Mutations in a nanobody modelled against ClpS

The nanobody covered a mostly helical surface of ClpS, the ATP-dependent Clp protease adapter protein from Pseudomonadota, where methionine and leucine side chains lie among charged and polar ones. Every structure and binding effect described here was computed, and none was measured.

Target sequence: MATETHGDVVLEAEKSKLKPPPMFKVILLNDDFTPMDFVVAVLQTFFSMNREQATKIMLKVHMDGAGVCGVYTSDVATAKVEQVVTFARKHEHPLRCVMEET

Starting nanobody sequence: QVQLVESGGGLVQAGGSLRLSCTASGRTSSNYNMAWFRQAPGKEREFLATVLWSNGRTYYMDSVKGRFTISRDKGKNTVYLQMDSLKPEDTAVYYCTAFEETPDIDFYWGQGTQVTVSS

Structure prediction before any mutation:
């Protein structure tokens, strides 16, 4: 969507109101080097999980190769990915975090 | 319902060893994995180790890696935690848990067994 004409404001406004923004999954990927405790800390810090929830997602990352941390709008998902990667590199971990449109 | 019964806890001196056991009974599936957690006084319950039931693959928290060993006996529906080089910091209630590999993991908990490590 997002066809915009300035002379047809009513039609364009109605189209905009009917189109929800795209949503993105934020995903942690498994690696053999990032400690399990660090993954739990990332989930608690950036995704507002309690320790039990974070442990569940950490286990999925290790068992399935990936774990979904949450679903957000593009801007929020991008910020989450950047925060996670920046934090991981500051602590010298290769943890990967990606986003994927749902 | 899955029921979990832990045993093997007790009092041990620092540097000693204990072996915990946990037997699952009731409705079970090949998708149940088993794990150990512990909870020290005033702290949150923390994950220690898990073993995948299908293939025997193990995962450990770094805090116990090298000192604790998780293993399983499929024929007895039993998981074990061998704890070596115990420290006073290991004093806690140890919980056995089971969980299915589902989109939303749910933990089924045992009643716990006390481990006390004296200095």
């Amino acid at each position: 969507m997002a066809t915009e004409t300035h002379g047809d404001v009513v039609l364009e406004a109605e189209k905009s109101k009917l189109k929800p923004p795209p949503m993105f999954k934020v995903i942690l990927l498994n690696d053999d080097f990032t400690p399990m405790d660090f993954v739990v800390a990332v989930l608690q810090t950036f995704f507002s999980m309690n320790r039990e929830q974070a442990t569940k997602i950490m286990l999925k990352v290790h068992m399935d190769g990936a774990g979904v941390c949450g679903v957000y709008t593009s801007d929020v998902a991008t910020a989450k990915v950047e925060q996670v990667v920046t934090f991981a590199r500051k602590h010298e971990h290769p943890l990967r975090c990606v986003m994927e449109e749902t | 319902q899955v029921q979990l019964v832990e045993s093997g806890g007790g009092l041990v001196q620092a540097g000693g060893s204990l072996r915990l056991s946990c037997t699952a009974s009731g409705r079970t599936s090949s998708n149940y994995n088993m794990a150990w957690f512990r909870q020290a006084p005033g702290k949150e319950r923390e994950f220690l180790a898990t073993v995948l039931w299908s293939n025997g693959r193990t995962y450990y928290m770094d805090s116990v890696k090298g000192r604790f060993t998780i293993s399983r006996d499929k024929g007895k529906n039993t998981v074990y935690l061998q704890m070596d080089s115990l420290k006073p910091e290991d004093t806690a209630v140890y919980y056995c848990t089971a969980f299915e590999e589902t989109p939303d993991i749910d933990f089924y908990w045992g009643q716990g067994t006390q481990v006390t490590v004296s200095s």

Residues are numbered sequentially along each chain, not by an antibody scheme. In the starting model, the binder's framework residues F37, E44, F47 and M61 lay against target M36, D37, R51, T55, M58 and L59. From CDR2, binder L52 met target M63, and Y59 met target M36 and H62. CDR3 residues F99, T102, I105 and F107 covered target E52, K56, L59, K60 and M63.

Each mutant was made from the working design, the best one up to that point, and replaced it only by scoring above it.

1. L52Y, in CDR2, was predicted to weaken binding. Leucine and tyrosine both rested against target M63, so the larger, more polar side chain found no new partner. The contacts did not explain the loss, and the leucine stayed.

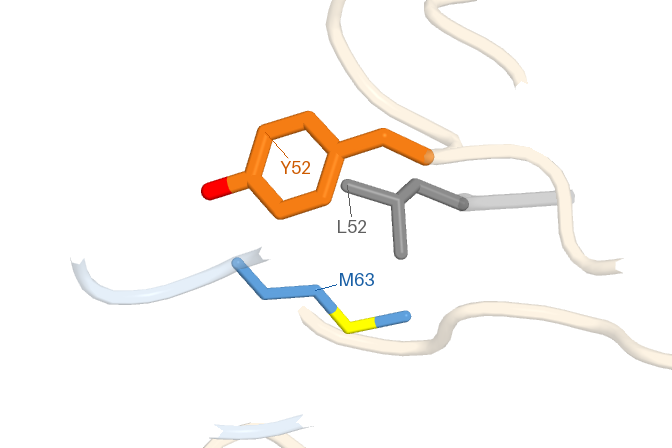
L52Y beside target M63, with the old side chain in gray, the new one in orange and target residues in blue. Dashes in these pictures mark polar contacts in a single prediction; the text goes by what most predictions agree on, which may be fewer bonds.

2. P103D, in CDR3, gave a predicted gain and became the working design. Proline and aspartate each only grazed target K60. A negative charge near that lysine might have helped, as might freeing the backbone from the proline ring, but no new contact favored either explanation.

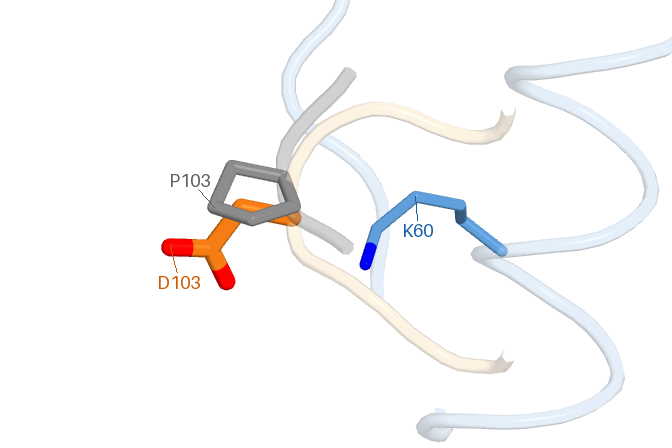
P103D shown with target K60.

3. The CDR2 mutant T50N scored below the working design. Threonine had lightly touched target L59, and asparagine brushed both L59 and M63. Elsewhere, binder E46 gained a salt bridge to target R51, which was not enough to save the mutant. A polar amide may have been a poor neighbor for two hydrophobic side chains.

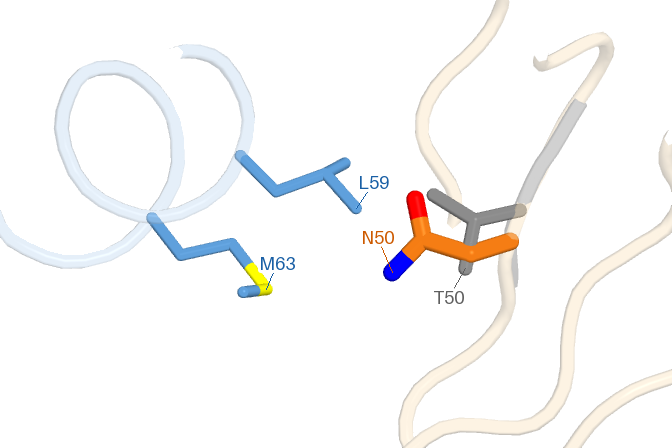
T50N near target L59 and M63.

4. T102D+I105P, both in CDR3, produced a large predicted loss. The backbone hydrogen bond from binder position 102 to target K60 gave way to a faint contact. Proline at 105 kept a backbone hydrogen bond to target K56 but lost the isoleucine's packing against K56 and K60. Binder E44 also left target R51, and binder F107 left target L59. The damage thus extended beyond the mutated sites and could not be assigned to either mutation alone.

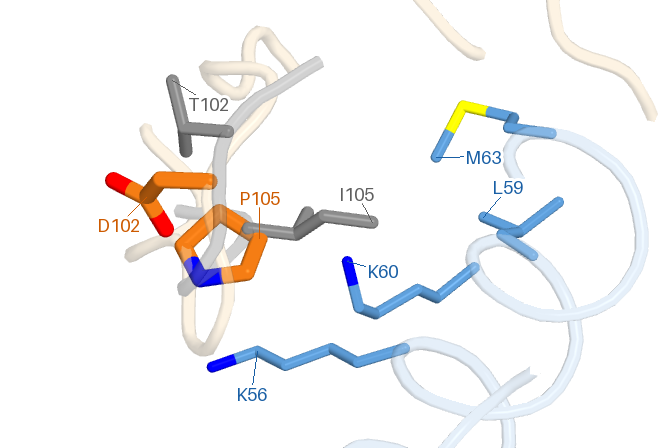
T102D+I105P with target K56, L59, K60 and M63.

5. I105Y made a poorer predicted binder. Tyrosine preserved the backbone hydrogen bond to target K56 and the packing on K56 and K60, and it also reached target M63. Binder D103 gained a backbone hydrogen bond to target K60. These added contacts did not account for the decline, although a rigid ring may have fitted the lysines' hydrocarbon stems less well than isoleucine did.

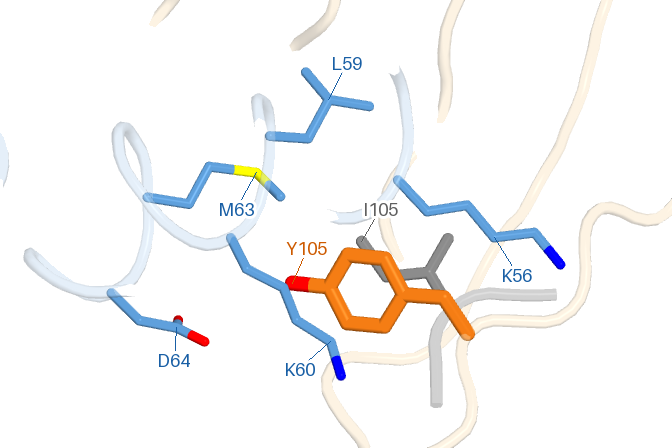
I105Y among target K56, L59, K60, M63 and D64.

6. F107Y, in CDR3, was predicted to weaken binding sharply. Phenylalanine had lain against target K56 and L59, whereas the mutant could not be placed on the target with confidence. Since the two residues differ only by a hydroxyl, the site probably lacked either the room or a hydrogen-bonding partner for that group.

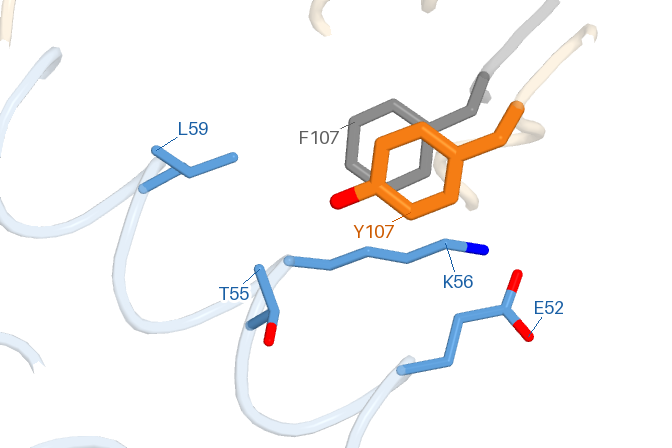
F107Y with target E52, T55, K56 and L59.

7. Y59S, in CDR2, left predicted binding about the same and was not adopted. Like tyrosine, serine contacted target M36 and H62, and it added a hydrogen bond to H62. Binder R57 also came to rest against that histidine. The aromatic ring therefore seemed dispensable, perhaps because the new contacts made up for it.

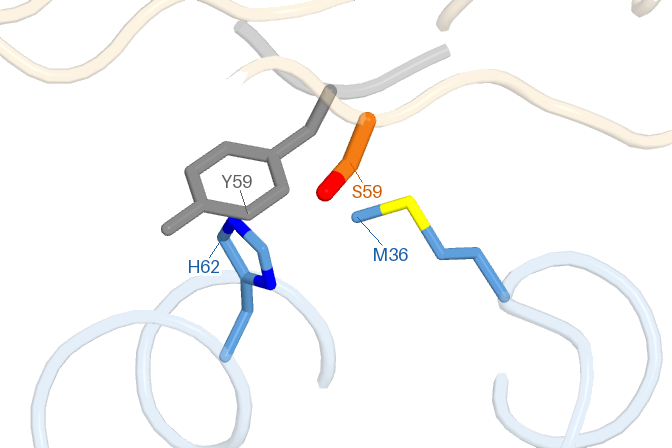
Y59S beside target M36 and H62.

8. Y59R+I105T scored far below the working design. Binder Y59 had covered target M36 and H62, and I105 had covered target K56 and K60, but the mutant yielded no reliable complex in which to trace their replacements. It put a positive charge beside a methionine and a histidine while shortening a hydrophobic side chain in CDR3. Either change, or both, could have been responsible.

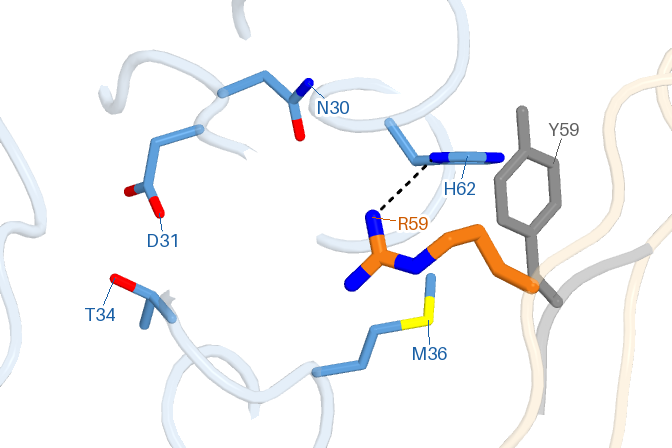
Y59R with target N30, D31, T34, M36 and H62.

9. I105W led to a predicted loss. Tryptophan still lay against target K56 and K60, but the backbone hydrogen bond to K56 disappeared. So did the backbone hydrogen bond from binder T102 to target K60 and the contact of binder F107 with target L59. The bulky ring probably disturbed the seating of CDR3, and together with I105Y it suggested that large aromatics suited this position poorly.

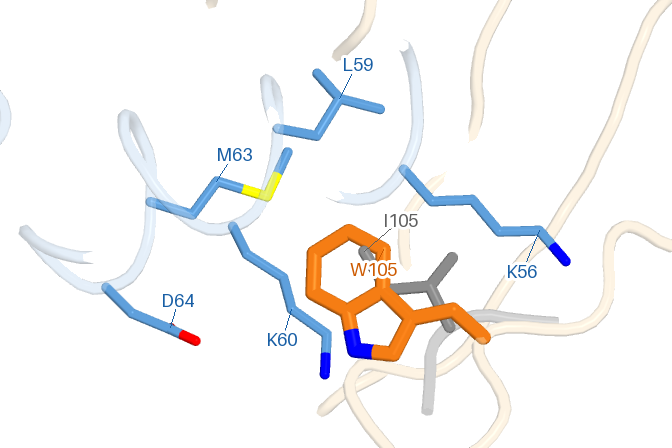
I105W among target K56, L59, K60, M63 and D64.

10. E101N, in CDR3, was predicted to strengthen binding and joined P103D in the working design. Glutamate had only packed against target M63. Asparagine retained that contact and formed hydrogen bonds to target K60 and D64. Its neutral amide can both donate and accept hydrogen bonds, which suits a lysine and an aspartate lying close together. Removing a negative charge from the vicinity of D64 may also have helped.

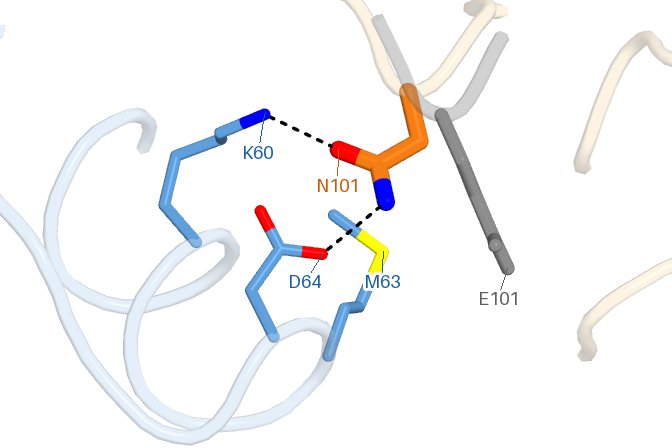
E101N with target K60, M63 and D64.

11. N33Q+Y59W was a much poorer predicted binder. In CDR1, glutamine settled against target M63, which asparagine had scarcely reached. Tryptophan at 59 kept contact with target M36 and H62, including a hydrogen bond to H62, and extended to target M58 and L59. The binder also shifted on the target. Its R57, F99 and D103 picked up target M63, K56 and V68, respectively, while its F47, L52 and M61 lost target M58, M63 and D37. The larger side chains apparently won new contacts at the expense of established ones, though their separate effects were unknown.

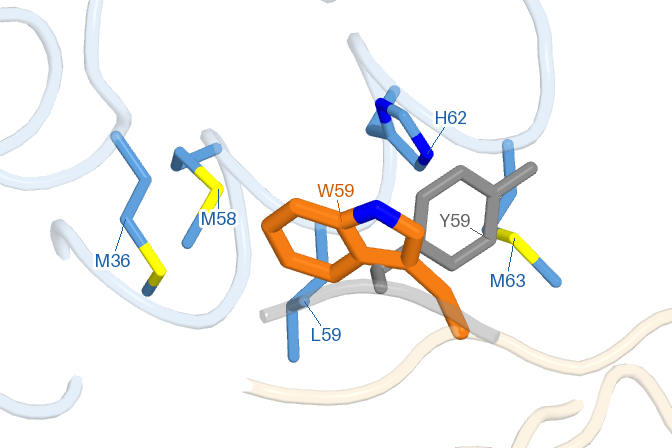
Y59W with target M36, M58, L59, H62 and M63.

12. D103S made no appreciable difference to predicted binding, so the aspartate was retained. Both side chains made only glancing contact with target K60. Because a neutral serine did about as well, the earlier gain from P103D more likely came from removing proline than from adding charge.

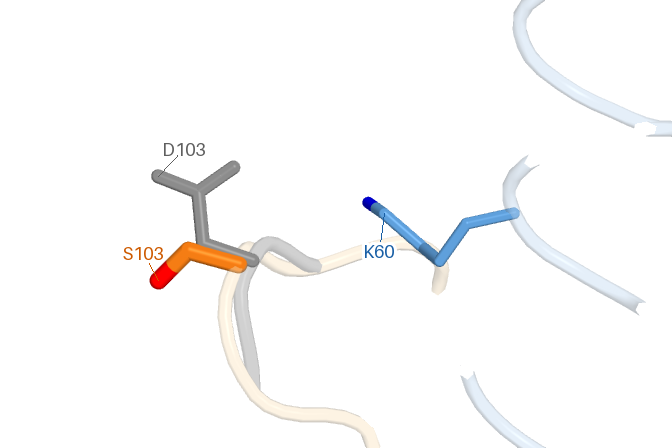
D103S shown with target K60.

13. N101F+F107Y gave a large predicted loss. The mutant had no dependable modelled position on the target. Binder N101 had been hydrogen-bonded to target K60 and D64 and had touched M63, while binder F107 had packed on target E52, K56 and L59. F107Y alone had already had a similar effect, so the result said little about phenylalanine at 101.

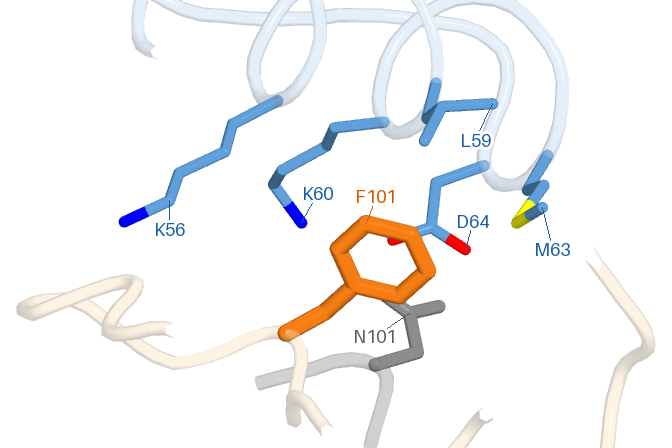
N101F among target K56, L59, K60, M63 and D64.

14. N101V+T102A scored about level with the working design and was set aside. Valine exchanged the hydrogen bonds to target K60 and D64 for packing against those residues, and it stayed in contact with M63. Alanine at 102 kept the hydrogen bond to K60, which ran through the backbone and did not need the threonine side chain. Binder T50 and Y59 gained contact with target M63, while binder D62 lost target P35. In this pairing, at least, the asparagine's hydrogen bonds appeared replaceable.

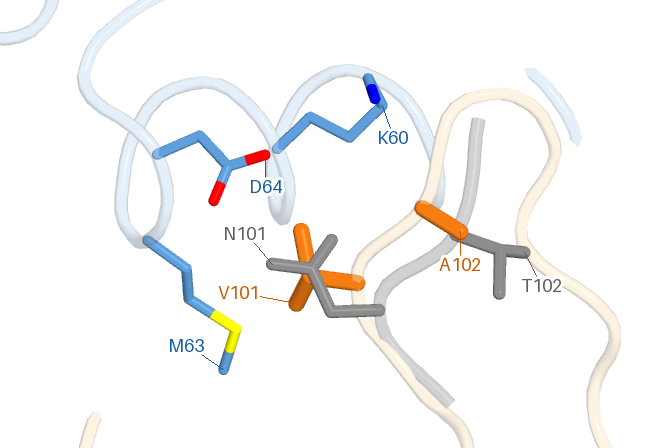
N101V+T102A with target K60, M63 and D64.

15. F99L, in CDR3, was predicted to weaken binding greatly. Phenylalanine had packed on target M63, whereas leucine lay against L59 instead. Binder N33 took up contact with M63, but binder N101 lost its hydrogen bond to target K60. Binder D62 moved off target P35 and away from the like charge of target D37. Hydrophobicity alone seemed insufficient at 99, where a flat ring may have been needed to cover M63.

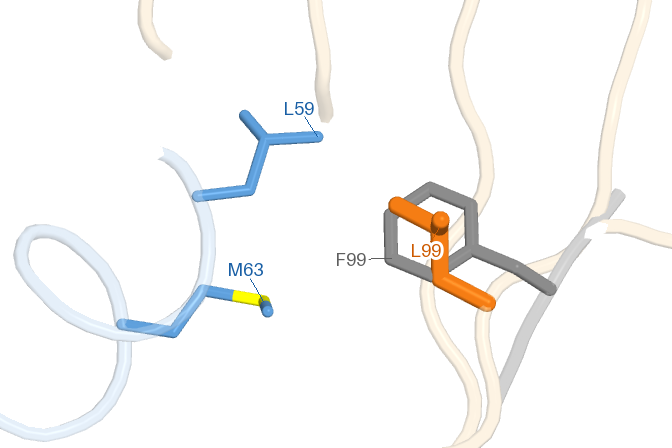
F99L beside target L59 and M63.

16. F99W scored below the working design. Tryptophan kept the contact with target M63 and added L59, while binder D62 again lost target P35. The decline was smaller than with leucine, consistent with a preference for an aromatic residue, but the double ring may have been too large for an ideal fit.

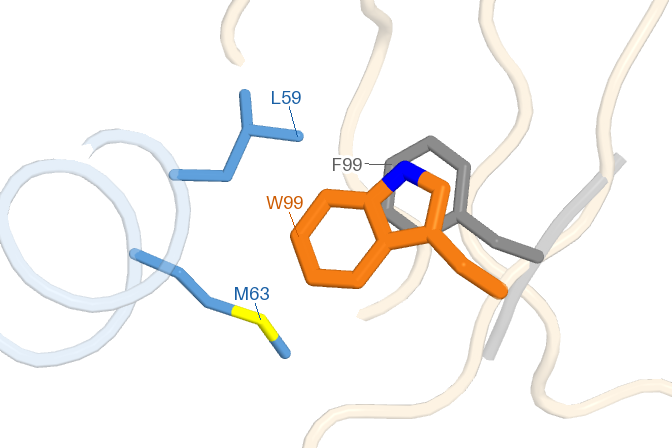
F99W beside target L59 and M63.

17. F99Y+N101S was roughly neutral for predicted binding and was not carried forward. Tyrosine packed on target M63 as phenylalanine had. Serine lost the hydrogen bonds to target K60 and D64 and only skimmed M63. Binder D103 formed a salt bridge with target K60, while binder Y59 lost its hydrogen bond to the backbone of target H62. Both mutations may have been harmless, or a gain from one may have offset a loss from the other.

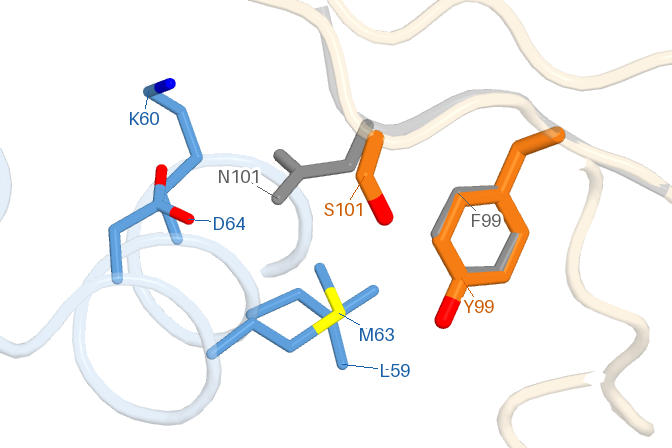
F99Y+N101S with target L59, K60, M63 and D64.

18. F99E caused a steep predicted loss. The ring that had covered target M63 was gone, and no confident binding arrangement emerged. A carboxylate next to target L59 and M63 would probably have had to shed water without finding a polar partner.

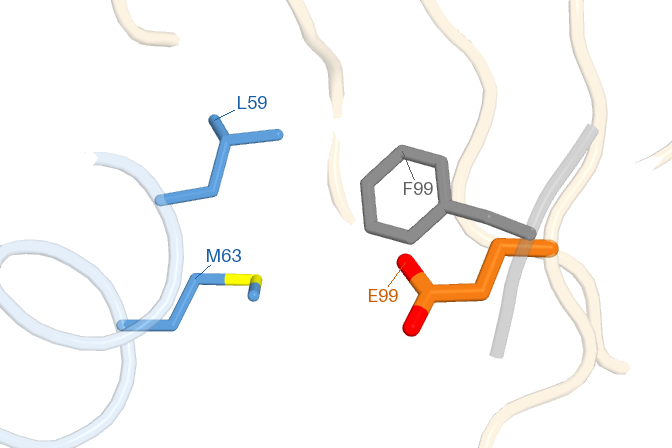
F99E laid onto the working design's pose, with target L59 and M63.

19. N31R+F99Y was a better predicted binder and became the working design. Neither asparagine nor arginine at CDR1 position 31 made a lasting contact with the target. Tyrosine at 99 packed on target L59 as well as M63, extending the phenylalanine's coverage while keeping a single ring. That made it a plausible contributor, but neither mutation was tested alone, and an indirect effect of the arginine could not be excluded.

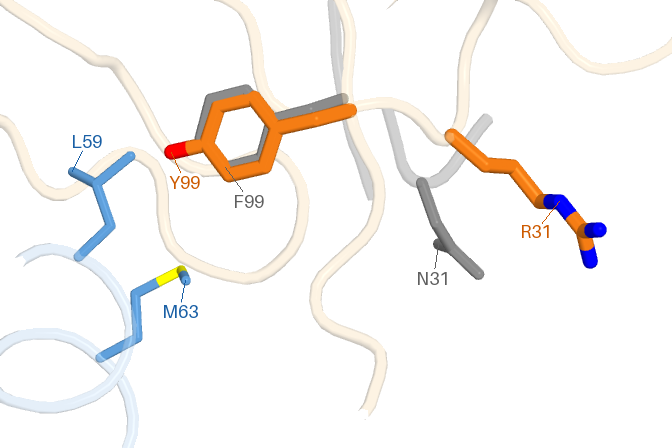
N31R+F99Y, drawn with target L59 and M63.

The best design overall carried N31R+F99Y+E101N+P103D. It scored far above the starting nanobody, and its interface was predicted with moderate confidence.

Final nanobody sequence: QVQLVESGGGLVQAGGSLRLSCTASGRTSSRYNMAWFRQAPGKEREFLATVLWSNGRTYYMDSVKGRFTISRDKGKNTVYLQMDSLKPEDTAVYYCTAYENTDDIDFYWGQGTQVTVSS

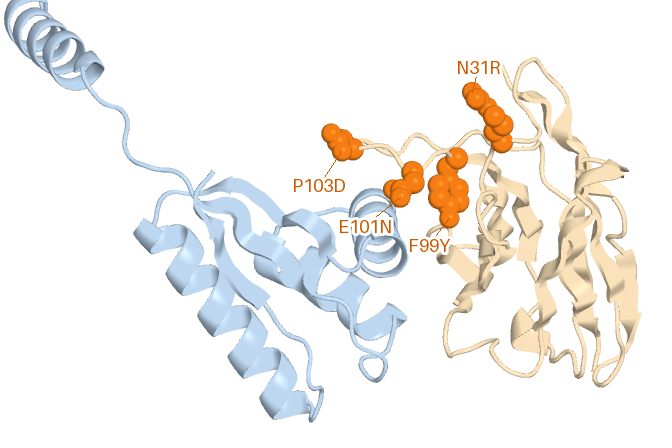
The whole final complex, with the target in pale blue, the binder in pale orange and the side chains that differ from the start as orange spheres.

The predictions favored a binder that covered target M36, L59 and M63 and the stems of K56 and K60 with closely fitting, largely hydrophobic side chains. In CDR3, this meant a single aromatic ring at 99, isoleucine at 105 and phenylalanine at 107, along with backbone hydrogen bonds from 102 and 105 to the target's lysines. In CDR2, leucine was preferred to tyrosine at 52 and threonine to asparagine at 50, while 59 accepted tyrosine or serine against target M36 and H62. Framework residues F37, E44, F47, M61 and D62 completed the modelled interface, but they were never mutated and their preferences remained unknown.

Beside target K60 and D64, the predictions favored a compact neutral residue at binder position 101, with asparagine the best supported, and aspartate or serine in place of proline at 103. They argued against leucine, tryptophan or glutamate at 99, large aromatics at 105 and an added hydroxyl at 107. Extra contacts from bulkier side chains were an unreliable guide to predicted binding, particularly when they came at the cost of existing packing or backbone hydrogen bonds.